# Side-chain substitutions in a minibinder against a fructose phosphotransferase

The binder covers a patch of helices and loops on a bacterial protein-N(pi)-phosphohistidine--D-fructose phosphotransferase. The patch includes a loop leading into a largely nonpolar helix face, a second loop bearing methionine and glutamate, and part of another helix.

Target sequence: MKIVAVTACPTGIAHTYMAADVLTKTAHQLGIQIQVETQGAMGIENLLTPQDIARADIVLIASDIEVEQRGRFTGSKIHCVTIEEVLINPTAVIQRCQEL

Starting minibinder, 88 residues: GMYDVKRVTYILDGVEVTLDLNKLETPNGKLVLVNAKTATFYIEVNGKQFFVAILEDEDDPDTAIVEVIDLGDVRDVRTLTARAEYNN

Computed backbone of the complex, before any changes:
């Protein structure tokens, strides 16, 4: 299974980067391939390419705001969660992606 | 940019924390440079664990902005100002 994810938070960078870190580590522990783009106060990092999105089984949007360039995900299977949900229980978030 | 920063110093819960970015090894892992302006890592201070994001202050080269998440309450984000020292 391959997940592509976007983390975004409007007020700072720490939540955005911590969410990306816990998703990456949790997916690795579960043997799940993941790529995580961050959209923070410092701009977009690890921008997901059209190929990354096309090859993914699901798009995970982990954000407290509308993510930039959301039109890239039109036609994809999308699961939306808050940053808090990711930080509190990243395993449950990833397991839900596997069930959808 | 953060690749040129040698050391940052800030106050967290009344404790002065000095992080030597050229030599930093944390109890919970390695310093990770995310981009030219941002570094992240985990630290322990007075028995509490934190996720730390350090970013360059574009307006003041002698300072850095530090955002800290207490792993005991991930909703609690604190923003601090740090003194930045650069490699010669």
């Amino acid at each position: 299974m391959k997940i592509v994810a976007v983390t975004a938070c409007p007020t700072g960078i720490a939540h955005t980067y911590m969410a990306a870190d816990v998703l990456t580590k949790t997916a690795h522990q579960l043997g799940i391939q993941i790529q995580v783009e961050t959209q923070g106060a410092m701009g977009i990092e690890n921008l997901l390419t059209p190929q990354d999105i096309a090859r993914a089984d699901i798009v995970l949007i982990a954000s407290d705001i509308e993510v930039e360039q959301r039109g890239r995900f039109t036609g994809s299977k999308i699961h939306c969660v808050t940053i808090e949900e990711v930080l509190i229980n990243p395993t449950a978030v990833i397991q839900r992606c596997q069930e959808l | 940019g953060m690749y040129d920063v040698k050391r940052v110093t800030y106050i967290l819960d009344g404790v002065e924390v000095t992080l030597d970015l050229n030599k930093l090894e944390t109890p919970n892992g390695k310093l990770v440079l995310v981009n030219a302006k941002t570094a992240t890592f985990y630290i322990e201070v007075n028995g509490k664990q934190f996720f730390v994001a350090i970013l360059e202050d574009e307006d003041d080269p002698d300072t850095a902005i530090v955002e800290v998440i207490d792993l005991g309450d991930v909703r609690d984000v604190r923003t601090l100002t740090a003194r930045a020292e650069y490699n010669n």

Every structure here is computed, and every verdict on binding comes from a prediction about the interface, with nothing measured.

The binder lays its strands across target residues G12 to D21, while its loops reach target M42, E84 and L87. Each trial alters the template, meaning the best design so far, and is compared with it. Substitutions are always in the binder and carry forward only when the variant becomes the template.

## Trial 1: V34M and F51M

Binder V34, in strand 3, has no lasting target contact, whereas F51, in strand 5, rests against target A14, Y17 and M18. The variant is predicted to be far less able to bind. No reliable pose emerges. Losing the aromatic ring from the helix face is a plausible cause, but the two substitutions cannot be separated.

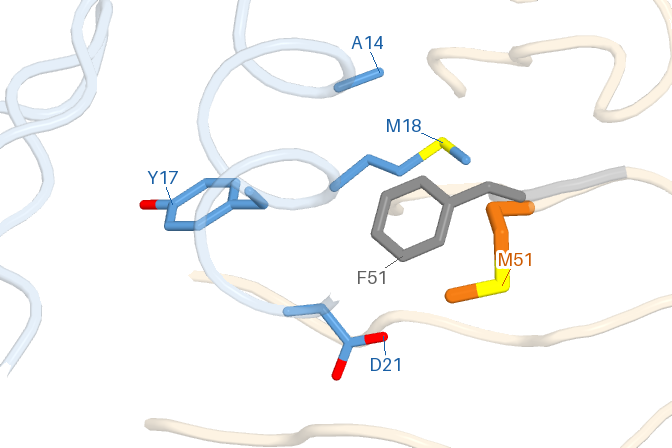
F51M is laid onto the template's pose near target A14, Y17, M18 and D21, with the old side chain gray, the new one orange and target residues blue. Throughout, dashed lines are the polar contacts of just the one model drawn; only those that persist from model to model count as bonds in the text.

## Trial 2: I69W

Binder I69, in strand 6, sits against target A14, H15 and M18. The modelled effect of I69W is strongly unfavorable. The binder can no longer be placed with confidence, and tryptophan is probably too bulky for the space that isoleucine fills.

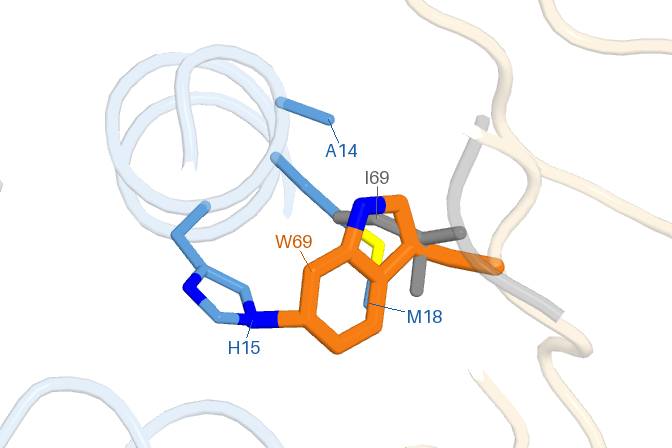
I69W is shown beside target A14, H15 and M18.

## Trial 3: I69T

The same isoleucine, touching target A14, H15 and M18, now becomes threonine. I69T makes predicted binding much weaker, and the pose is uncertain. Threonine keeps the branched shape but is smaller and carries a hydroxyl, so it likely covers this nonpolar spot poorly.

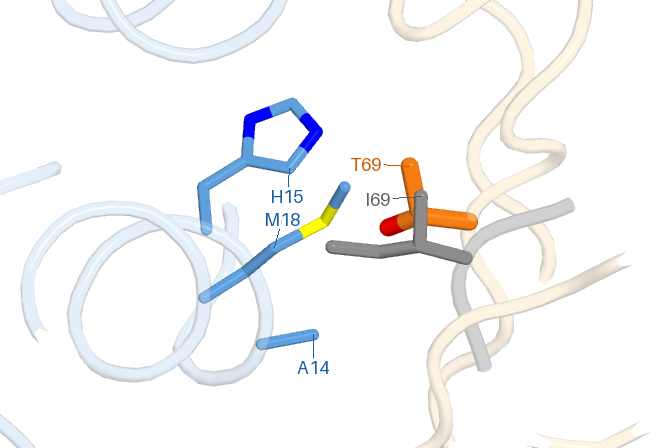
I69T is shown with target A14, H15 and M18.

## Trial 4: V34P and V74P

Binder V34 makes no steady contact. V74, in a loop, touches target L87 and hydrogen bonds through its backbone to target H15. With both prolines in place, the modelled complex is about equally stable, so the template stays.

P34 remains out of steady contact, while P74 keeps valine's interactions and also reaches target I88. The backbone bond survives, which may explain why this loop accepts proline.

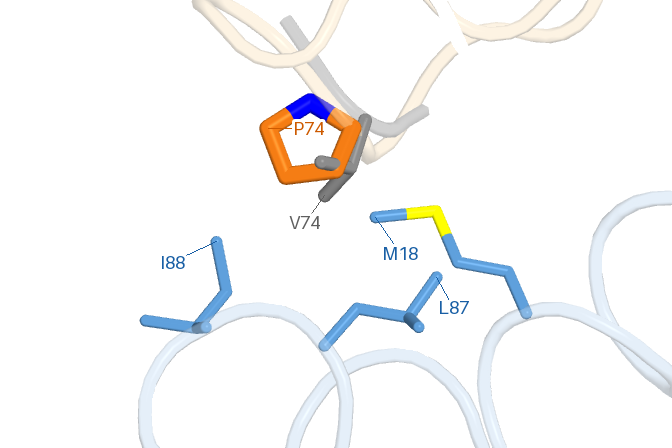
V74P appears near target M18, L87 and I88.

## Trial 5: I69M

Methionine replaces binder I69 against target A14, H15 and M18. This variant is expected to be much less able to bind, and it yields no dependable pose. Since methionine is also nonpolar, the position seems to need a compact, branched shape as well as hydrophobicity.

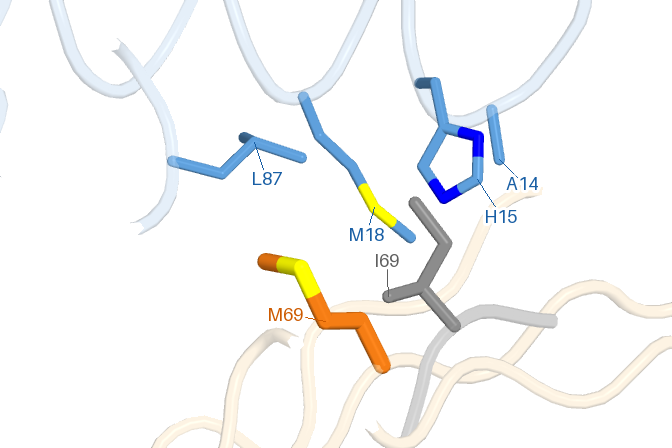
I69M is drawn with target A14, H15, M18 and L87.

## Trial 6: F51L and L71F

Binder F51 covers target A14, Y17 and M18, and loop residue L71 also meets M18. Exchanging their side chains is computed to be highly unfavorable. The pose is too uncertain to read contacts from. Leucine may cover too little at 51, or phenylalanine may crowd 71, and this trial cannot tell which matters.

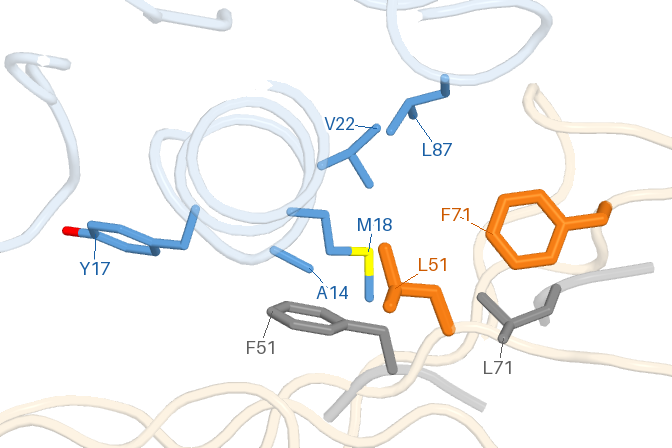
F51L and L71F are shown among target A14, Y17, M18, V22 and L87.

## Trial 7: F51Y

This substitution adds a hydroxyl to the binder ring lying on target A14, Y17 and M18. F51Y leaves predicted binding about the same, and the template is unchanged. Tyrosine touches the same residues. Together with the methionine and leucine variants, this suggests that an aromatic ring is the useful feature, although each of those carries a second change.

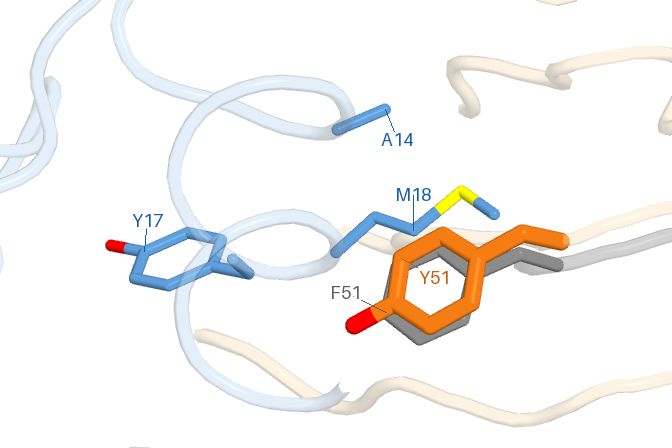
F51Y is shown against target A14, Y17 and M18.

## Trial 8: N35Y and E67F

Binder N35, in strand 3, hydrogen bonds to target E45. E67, in strand 6, touches target G12 and hydrogen bonds to the backbone of I13 and A14. Following these substitutions, the complex is predicted to be less stable.

Y35 lies against target Y17 and E45, and F67 against I13, with the original hydrogen bonds gone. Binder T38 gains a hydrogen bond to target Y17, while binder A53 loses touch with I13. The new packing probably fails to repay the lost polar contacts, though neither substitution can be blamed alone.

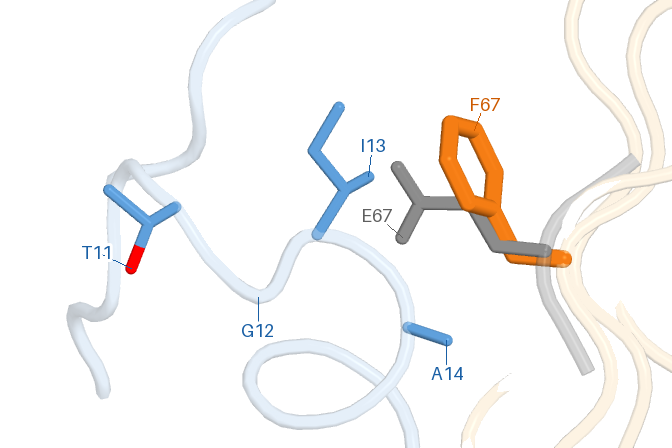
E67F appears beside target T11, G12, I13 and A14.

## Trial 9: V77S

Binder V77, in a loop, leans on target H15. The V77S variant is predicted to be better able to bind and becomes the template. Serine only grazes H15, so added contact does not explain the gain. A small polar residue may simply suit this loop better.

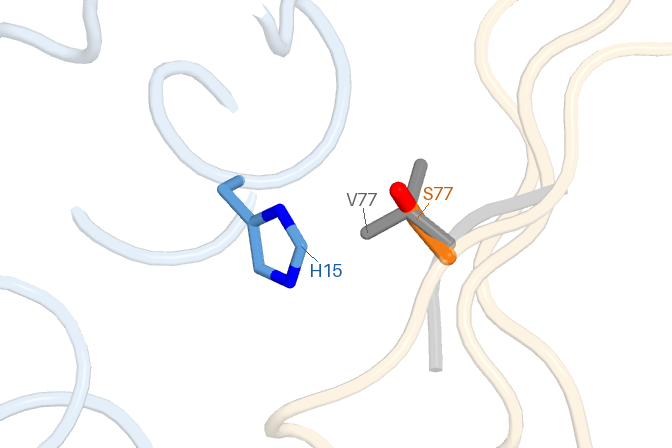
V77S is shown next to target H15.

## Trial 10: I69V and R75Q

Binder I69 touches target A14, H15 and M18, and loop residue R75 forms a salt bridge with target E84. The computed effect of the pair is unfavorable. V69 keeps H15 and M18 but no longer reaches A14, and Q75 holds E84 with a neutral hydrogen bond. The shorter side chain, the missing charge or both could account for the loss.

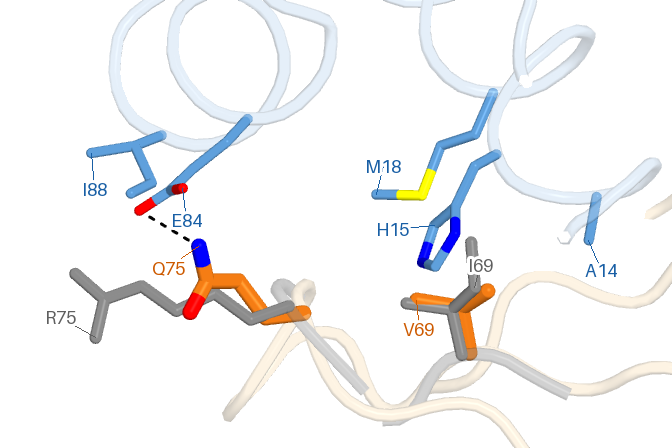
I69V and R75Q are drawn with target A14, H15, M18, E84 and I88.

## Trial 11: V74H

Binder V74 meets target L87 and bonds through its backbone to H15. V74H makes modelled binding weaker.

Histidine keeps both contacts and adds target M18. Farther away, binder V34 gains target D21, but binder L33, N35 and K37 lose their respective interactions with target Y17, E45 and M42. The larger ring may shift how the whole binder sits.

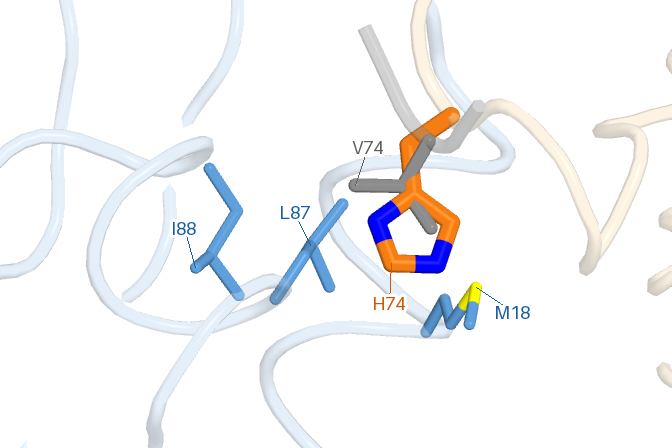
V74H appears with target M18, L87 and I88.

## Trial 12: L55R

Binder L55, in strand 5, lies against target I13 and M42. Following L55R, the predicted complex is more stable, and R55 joins S77 in the template.

Arginine keeps both contacts, and binder E67 now also packs against target I13. No salt bridge appears for R55. Its long aliphatic stem probably stands in for leucine, and its charge might help position the nearby E67.

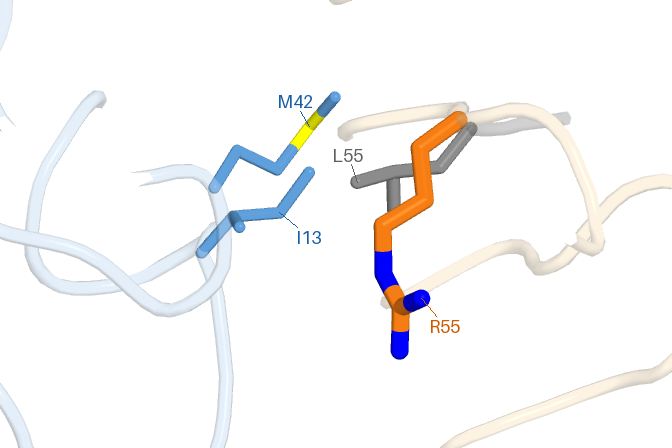
L55R is shown beside target I13 and M42.

## Trial 13: E67R

Binder E67 touches target G12 and I13 and hydrogen bonds to the backbone of I13 and A14. The E67R variant is expected to be far less able to bind, and no trustworthy pose is found. Backbone NH groups at the start of a helix make a natural site for a carboxylate. Arginine is a positively charged hydrogen-bond donor, so it is likely a poor match.

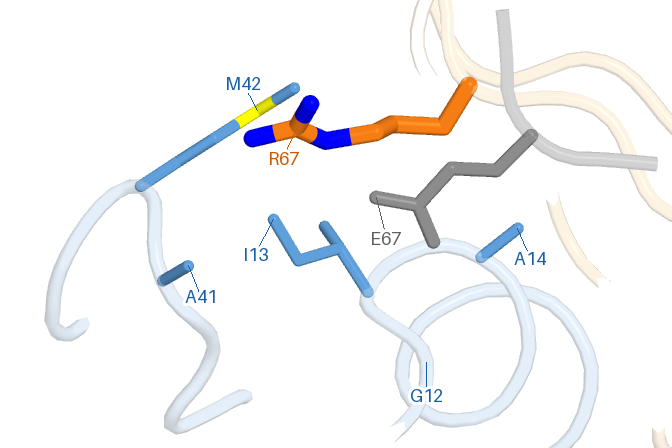
E67R is drawn near target G12, I13, A14, A41 and M42.

## Trial 14: E67M

The same glutamate, bonded to the backbone of target I13 and A14, becomes methionine. The predicted effect is strongly unfavorable. M67 retains only packing against I13. Because a neutral replacement also suffers, losing the carboxylate and its hydrogen bonds is the likely cost shared by the phenylalanine, arginine and methionine variants.

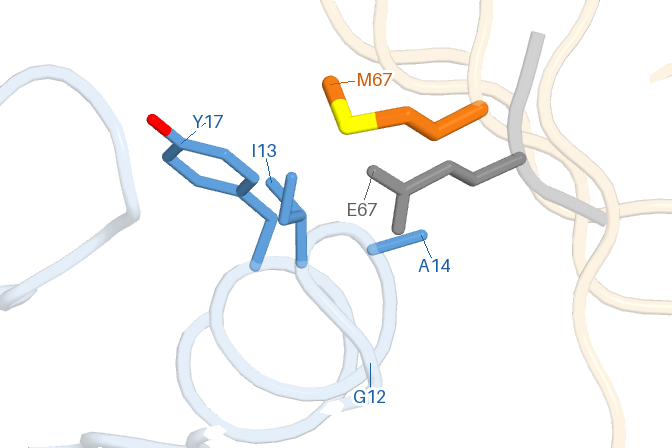
E67M is shown with target G12, I13, A14 and Y17.

## Trial 15: T38V and D76A

Binder T38, in strand 4, rests on target Y17, while loop residue D76 has no consistent contact. Together the substitutions make predicted binding stronger, and both enter the template.

V38 stays on Y17, and A76 just brushes target H15. Binder R75 loses its salt bridge to target E84, and binder K30 comes near the like-charged target K25, so the contacts do not readily explain the gain. Valine may suit the tyrosine ring better, or removing aspartate may help near an acidic part of the target, but neither is tested alone.

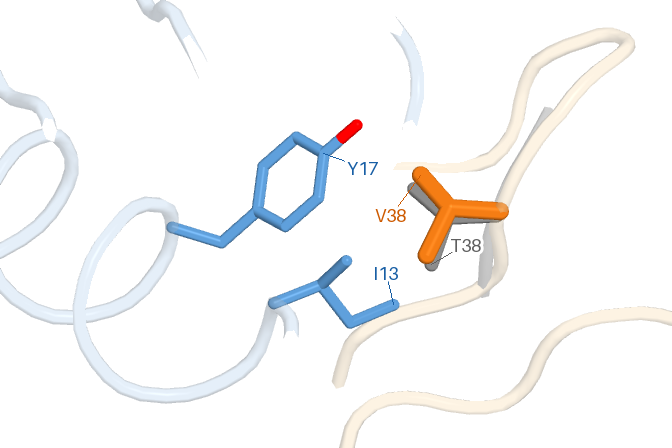
T38V appears beside target I13 and Y17.

## Trial 16: T40R

Binder T40, in strand 4, also touches target Y17. Following T40R, the modelled complex is less stable.

R40 keeps Y17 and forms a salt bridge with target D21. Binder V38 reaches target I13, binder R75 regains its bridge, and binder K30 moves away from target K25. However, binder Y42 loses its hydrogen bond to D21, and binder L33 leaves Y17. Arginine may displace interactions worth more than those it brings.

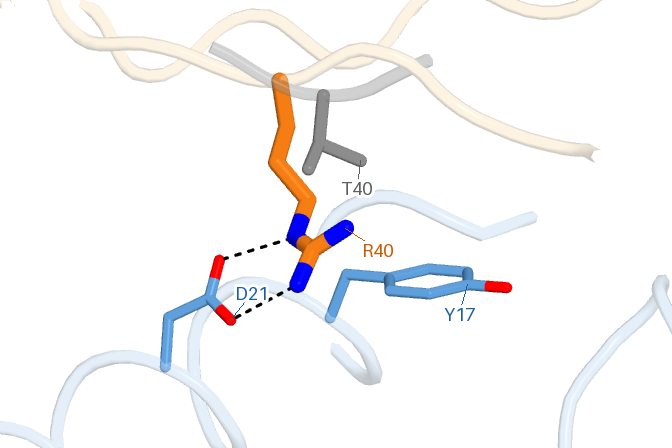
T40R is shown with target Y17 and D21.

## Trial 17: V32R and K37Q

In the current template, binder V32, in strand 3, touches target D21. Loop residue K37 lies along target M42 and E45 and hydrogen bonds to the M42 backbone. The variant is predicted to be less able to bind.

R32 finds no stable partner, and Q37 keeps only the packing on M42. Binder V34 replaces L33 against target Y17, binder V38 gains target I13 and M42, and binder K30 parts from target K25. These adjustments apparently do not offset the lost contacts, and each substitution's share is unknown.

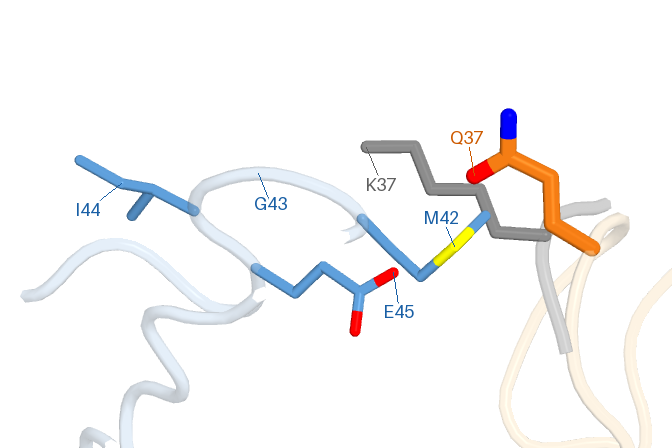
K37Q is drawn beside target M42, G43, I44 and E45.

## Trial 18: A53E

Binder A53, in strand 5, fits against target I13 and A14. A53E is computed to be highly unfavorable. Glutamate keeps those contacts and reaches target Y17, and binder K30 is no longer near target K25. The likely cost is burying a larger, charged group among nonpolar surfaces with no partner for it.

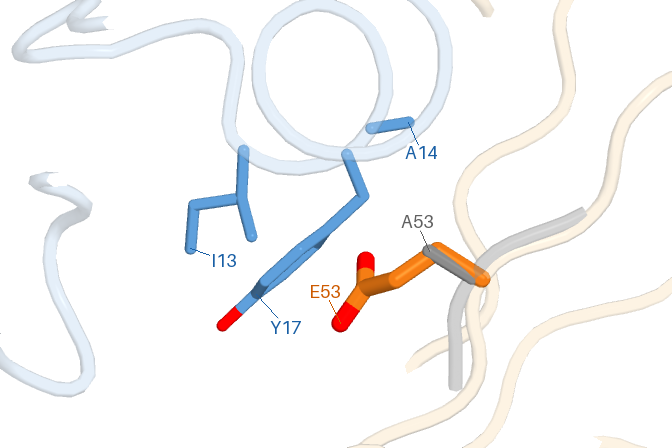
A53E appears among target I13, A14 and Y17.

## Trial 19: V74F

Phenylalanine replaces binder V74, which touches target L87 and bonds through its backbone to H15. V74F makes predicted binding weaker. F74 keeps both interactions and adds target I88, and binder R75 recovers its salt bridge with target E84, so the contacts leave the loss unexplained. The histidine and proline results suggest that this loop prefers a compact residue.

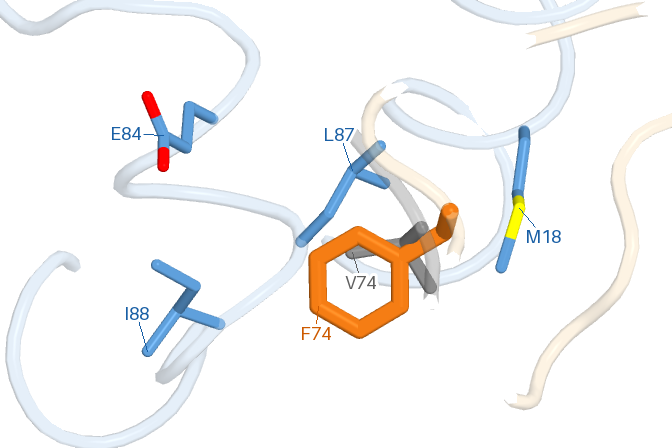
V74F is shown near target M18, E84, L87 and I88.

## The final design: T38V, L55R, D76A and V77S

The best design is the template from trial 15, which is predicted to bind far better than the starting design.

Final sequence: GMYDVKRVTYILDGVEVTLDLNKLETPNGKLVLVNAKVATFYIEVNGKQFFVAIREDEDDPDTAIVEVIDLGDVRASRTLTARAEYNN

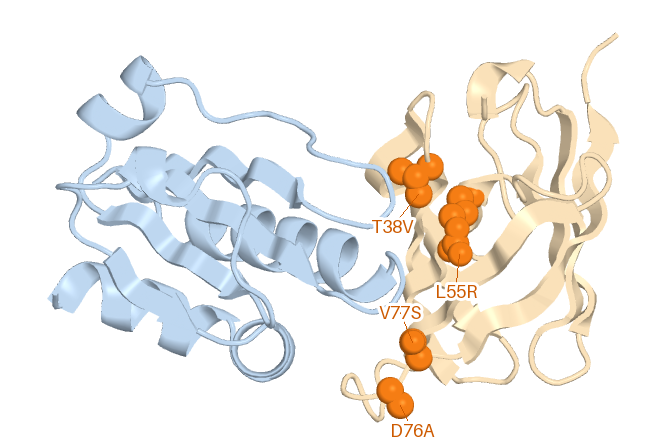
The final complex is shown with the target pale blue, the binder pale orange and the side chains that differ from the start as orange spheres.

## What this target wants from a binder

The predictions favor a closely fitted nonpolar center beside a polar anchor. Binder E67 supplies the anchor by bonding to the backbone of target I13 and A14. Over the adjoining target helix, they favor isoleucine at binder position 69, an aromatic phenylalanine or tyrosine at 51, and a small alanine at 53.

Around that center, the predictions favor binder R55, S77, the pair V38 and A76, and a compact residue at 74. They also support keeping binder Y42 bonded to target D21, and binder N35 and K37 against the target loop from M42 to E45, although no trial isolates these contacts.

The predictions disfavor removing the carboxylate at 67, changing the shape or polarity of 69, burying a charge at 53, and placing arginine at 40 or an aromatic ring at 74. An added contact or salt bridge does not by itself improve predicted binding, so each should be weighed against what it displaces.